Researcher: The target is the transcriptional regulator BetI: IALIARLAGVSNGIISHYFQDKNGLIAATMRHLMNALIQTVRDRRQALTDDSPRAHLQVIIEGNFDASQVNGPAMKAWLAFWATSMHHPSLHRLQRINDHRLYSNLCCQFRRALPLEQARNAARWLAALIDGLWLRGALSGDAFDTE

The starting minibinder is: SYLEEFLDLFDEGASQSEFQRFASRALKELAREALRELNKHERIARKALKTNPENAEAIRELLAMIEAMKKAAEEIIAA

Modeller: All structures and binding effects here are computed rather than measured, so they may be mistaken.

Researcher: The first step makes the binder replacements Gln16Met, Glu37Val, Ala45Met and Ala58Met. Gln16 touches target Gln118 and hydrogen-bonds to Asn121, Glu37 meets target Leu139 and Ser140, and the alanines make little contact. Does the binder attach better?

Modeller: No, it is predicted to attach less well, and no reliable pose emerges. Losing the hydrogen bond may contribute. The starting design remains the parent sequence.

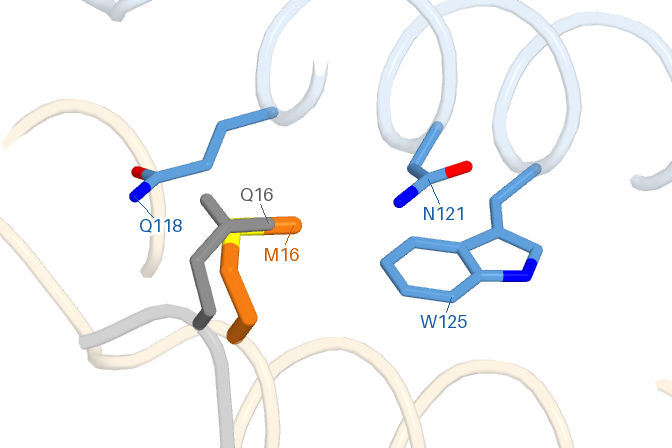
Gln16Met beside target Gln118, Asn121 and Trp125, with the old side chain gray, the new one orange and target residues blue. The close-ups each come from a single predicted structure, whose polar contacts are dashed; the text goes by what most predictions agree on, which may be fewer bonds.

Researcher: Binder Leu27 lies against target Ala128 and Leu129, and Leu30 against target Gly132, Leu133 and Arg136. His41 hydrogen-bonds to target Leu139's backbone. How would you categorise Leu27Gln, Leu30Ile and His41Asn?

Modeller: Affinity-enhancing in the prediction, so all are kept. Gln27 only grazes the old partners, and Ile30 loses Arg136. Asn41 hydrogen-bonds to the target backbone at Ile1 and Leu139 and touches Ile4, which may offset the lighter packing.

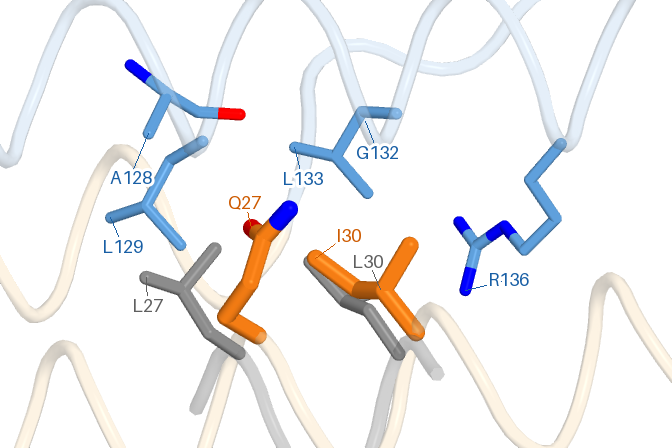
Leu30Ile and Leu27Gln with target Ala128, Leu129, Gly132, Leu133 and Arg136.

Researcher: Binder Phe10 sits among target Pro53, Leu57, Phe110, Ala113 and Leu114, while Met69 touches target Leu139. True or false: Phe10Leu with Met69Trp strengthens binding.

Modeller: False; predicted binding gets far weaker, with no dependable pose, and both are dropped. Leucine may underfill that hydrophobic pocket, or tryptophan may be too bulky.

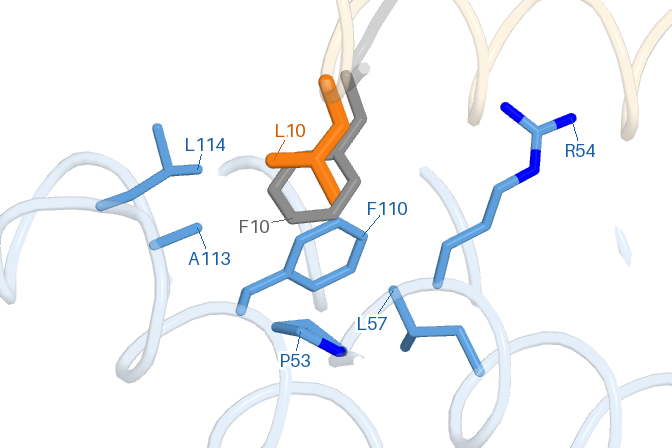
Phe10Leu among target Pro53, Leu57, Phe110 and Leu114.

Researcher: Binder Phe6 contacts target Phe110, Ala122, Trp125, Leu126 and Leu129, and Met65 rests on target Ala83. Is attachment better after Phe6Val and Met65Ser?

Modeller: No, it is expected to be much poorer, so the parent sequence stands. The binder cannot be placed reliably, perhaps because both shorter side chains give up packing.

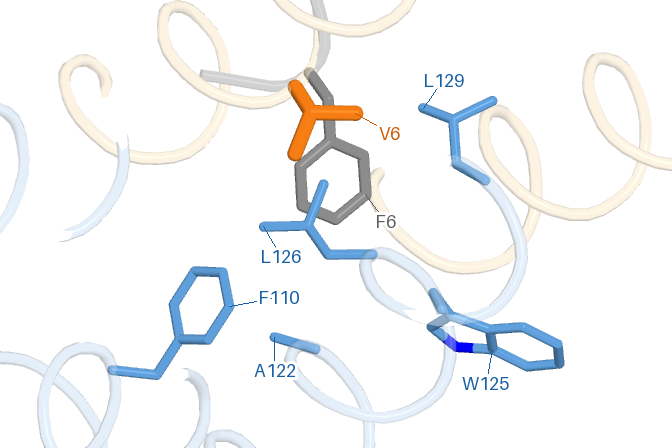
Phe6Val among target Phe110, Trp125, Leu126 and Leu129.

Researcher: Binder Gln20 leans on target Trp125, and Asn55, in a loop, on target Asn12. Categorise Gln20Met with Asn55Gln.

Modeller: Strongly affinity-reducing, as modelled, and neither is kept. There is no trustworthy pose, and the old contacts don't explain so large a loss.

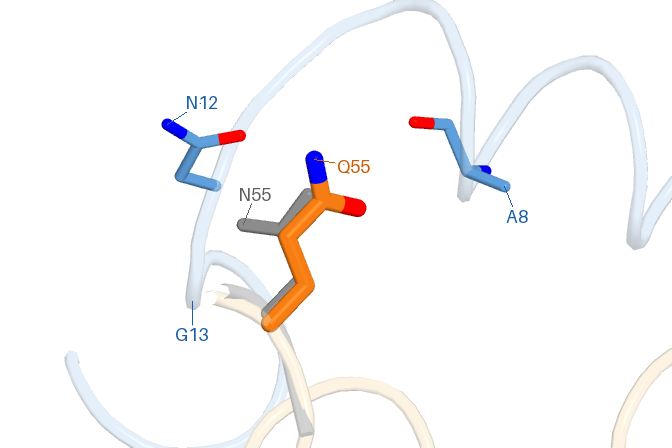
Asn55Gln laid onto the parent sequence's pose, near target Ala8, Asn12 and Gly13.

Researcher: Binder Ala34 grazes target Leu139, and Met65 still rests on target Ala83. True or false: Ala34Ser with Met65Gln strengthens binding.

Modeller: True, computed binding improves, and both enter the parent sequence. Ser34 brushes target Arg136 and Leu139, while Gln65 holds on to Ala83. Glutamine may preserve a reach that serine at 65 lacks, though the gain itself has no clear source.

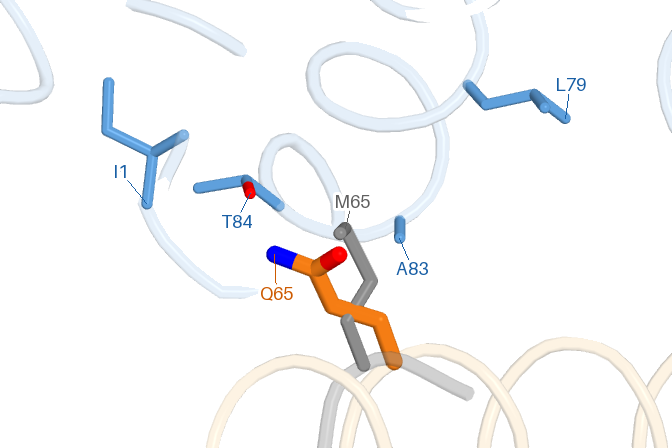
Met65Gln near target Leu79, Ala83 and Thr84.

Researcher: Binder Leu3 nestles against target Ile61, Phe65, Leu129 and Leu133, and Ala26 just reaches target Leu129. Do Leu3Val and Ala26Lys improve attachment?

Modeller: No, predicted attachment is far worse, without a settled pose, so both are discarded. Valine may fall short of the hydrophobic patch, and lysine may bring an unpaired charge against it.

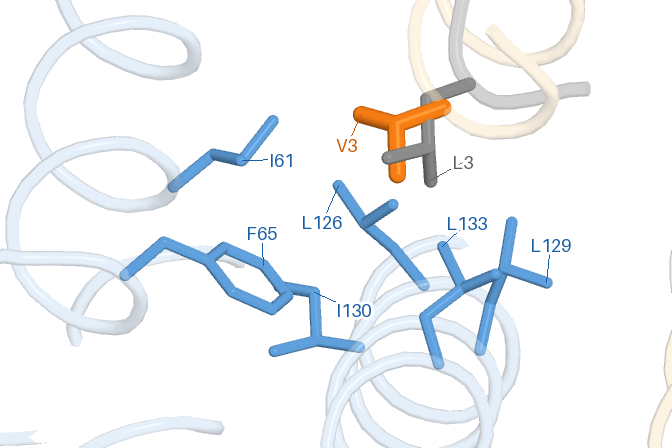
Leu3Val among target Ile61, Phe65, Leu129 and Leu133.

Researcher: Binder Ile44 now has no consistent target contact, and Met69 only skims target Leu135. Which category fits Ile44Ala with Met69Phe?

Modeller: Affinity-enhancing, by prediction, and both carry forward. Ala44 remains without a partner, while Phe69 fits against target Leu79, Trp82 and Leu135. Its ring plausibly anchors the third helix on this nonpolar surface.

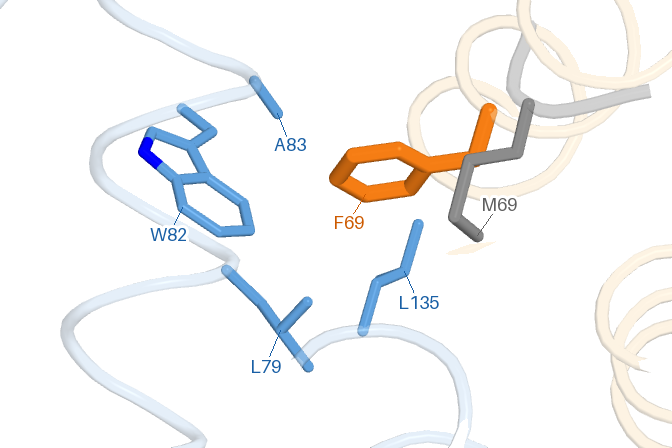
Met69Phe with target Leu79, Trp82, Ala83 and Leu135.

Researcher: Neither binder Glu54, in a loop, nor Ile59, in the third helix, steadily touches the target. True or false: Glu54Leu with Ile59Tyr strengthens binding.

Modeller: False; modelled binding is essentially unchanged, probably because neither new side chain finds a lasting partner. The parent sequence stays.

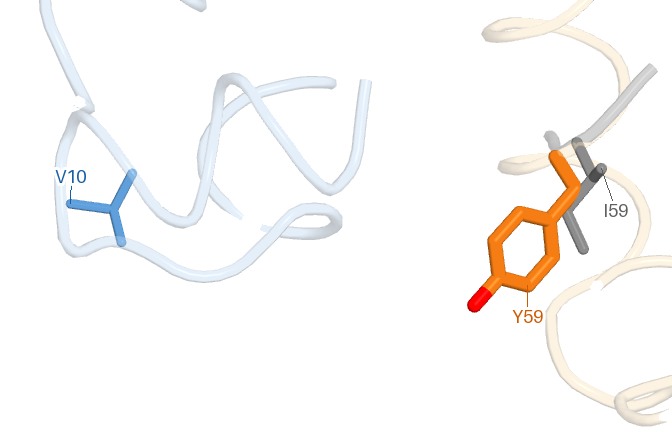
Ile59Tyr with target Val10.

Researcher: Binder Ser1 touches target Glu147, and Asn55 brushes target Asn12. Does the binder attach better with Ser1Phe and Asn55Thr?

Modeller: No, it is predicted to attach far less well, and both are left behind. Its placement becomes uncertain, and these sparse contacts offer no clear explanation.

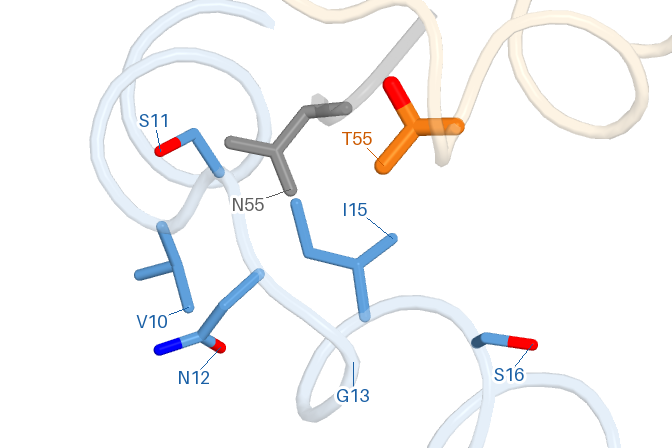
Asn55Thr near target Ser11, Asn12 and Gly13.

Researcher: Binder Asp11 forms a salt bridge with target Arg54, while Asn52 has no regular partner. Categorise Asp11Glu with Asn52Asp.

Modeller: Affinity-neutral, as computed, so neither is adopted. Glu11 keeps the bridge, suggesting that either acidic side chain serves, and Asp52 gains no stable contact.

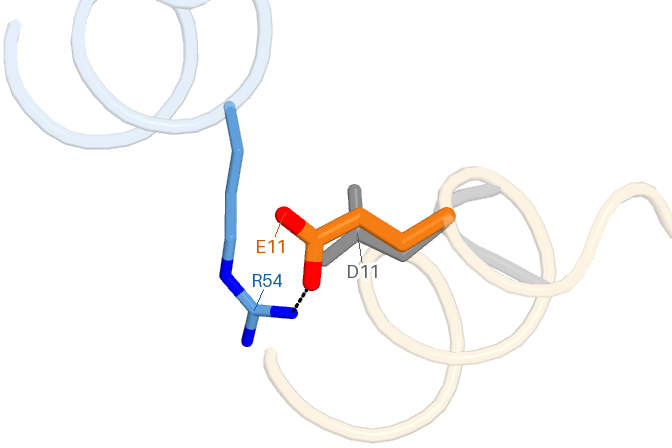
Asp11Glu beside target Arg54.

Researcher: Binder Phe10 occupies its pocket by target Leu57 and Phe110, and Ser34 lightly touches target Gly132, Arg136 and Leu139. True or false: Phe10Ile with Ser34Leu strengthens binding.

Modeller: False; expected binding falls sharply, no convincing pose remains, and both are dropped. Like leucine, isoleucine may be a poor substitute for the ring at 10, although crowding at 34 could also matter.

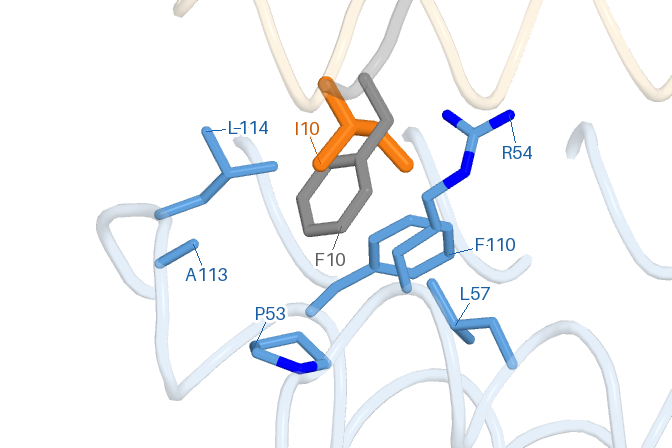
Phe10Ile among target Pro53, Leu57, Phe110 and Leu114.

Researcher: In the binder's second helix, Phe19 lies on target Trp125, and Glu37 on target Leu139 and Ser140. Is attachment better after Phe19Met and Glu37Gln?

Modeller: Yes, predicted attachment improves, and both join the parent sequence. Each keeps its partners. Binder Asn41 regains a hydrogen bond to target Leu139's backbone, while Gln27 loses target Ala128 and Leu129, so the helix may be settling differently.

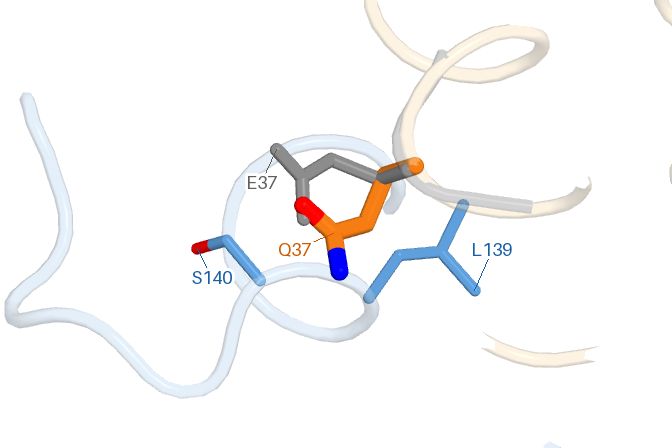
Glu37Gln beside target Leu139 and Ser140.

Researcher: Binder Ser1 now lacks a steady contact, Leu7 meets target Arg54 and Leu57, and Gln37 meets target Leu139 and Ser140. Categorise Ser1Val, Leu7Val and Gln37Asp.

Modeller: Strongly affinity-reducing in the prediction, so none is kept. Val1 reaches target Glu147 and Asp37 retains its partners, but Val7 loses Leu57, and binder Asp11 loses its salt bridge to Arg54. The shorter side chain at 7 may loosen the first helix's seating.

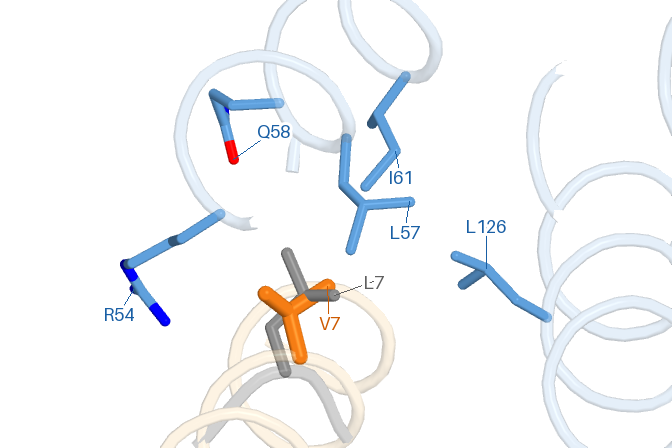
Leu7Val near target Arg54, Leu57 and Ile61.

Researcher: Binder Met19 and Ala23 both lie against target Trp125. True or false: Met19Asp with Ala23Val strengthens binding.

Modeller: False; computed binding is much weaker, with no reliable pose, and the parent sequence stands. Burying aspartate against an aromatic ring is probably costly, and valine may crowd it.

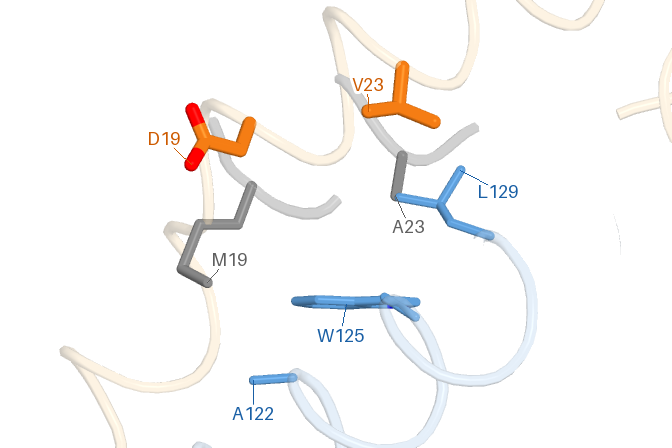
Ala23Val and Met19Asp laid onto the parent sequence's pose, near target Ala122, Trp125 and Leu129.

Researcher: Binder Ala68 touches target Met86, while binder Ala45, Ala58 and Ala79 have no stable contacts. Do Ala45Leu, Ala58Lys, Ala68Phe and Ala79Ser improve attachment?

Modeller: Yes, modelled attachment is better, and all are kept. Leu45 reaches target Phe144, and Phe68 covers target Trp82, Ala83 and Met86, while Lys58 and Ser79 find no steady partner. Binder Gln27 now touches target Ala128 and hydrogen-bonds to its backbone, and Gln65 adds target Ala80. Extra hydrophobic burial probably helps, though no replacement is isolated.

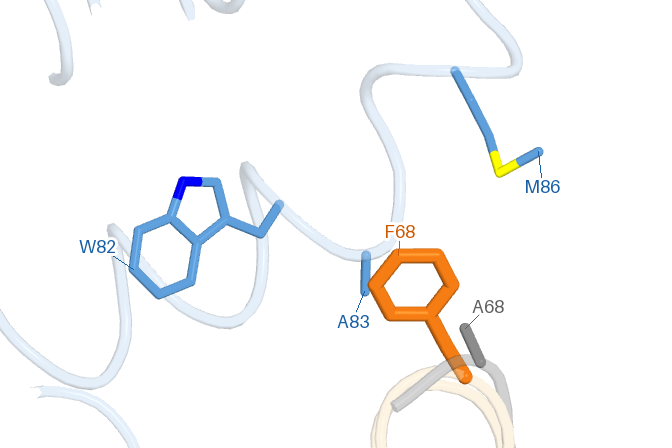
Ala68Phe with target Trp82, Ala83 and Met86.

Researcher: Which design is best overall?

Modeller: That one, which has a confident modelled interface and is predicted to bind far better than the start: SYLEEFLDLFDEGASQSEMQRFASRAQKEIARESLRQLNKNERALRKALKTNPENAEKIRELLAQIEFFKKAAEEIIAS

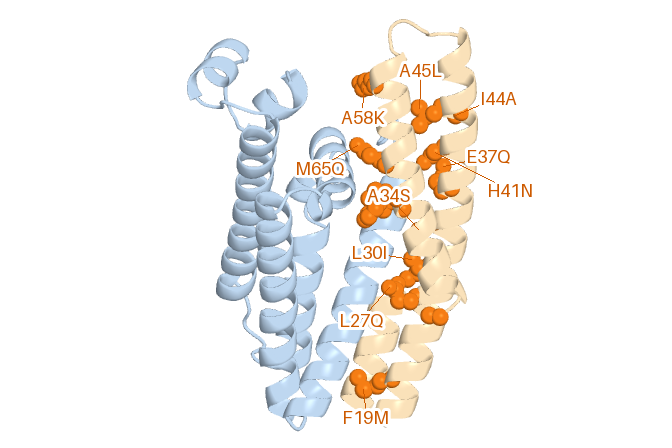
The final complex, target pale blue and binder pale orange, with side chains that differ from the start as orange spheres.

Researcher: What does this target want from a binder?

Modeller: The predictions favor large hydrophobic side chains on the binder's first helix, namely Leu3, Phe6, Leu7 and Phe10, with acids at 8 and 11 facing target Arg54.

On the second helix, they favor uncharged Gln16, Met19, Gln20 and small Ala23 around target Trp125. Further along, amides at 27 and 41 hydrogen-bond to the target backbone, Gln37 meets target Leu139, and Leu45 reaches target Phe144. On the third helix, they favor Gln65 and phenylalanines at 68 and 69, over the surface around target Trp82 and Ala83.

They argue against shrinking the first helix's hydrophobic residues, putting charge at 19 or 26, or adding bulk at 23 or a leucine at 34. Every step combines replacements, so each preference remains an inference.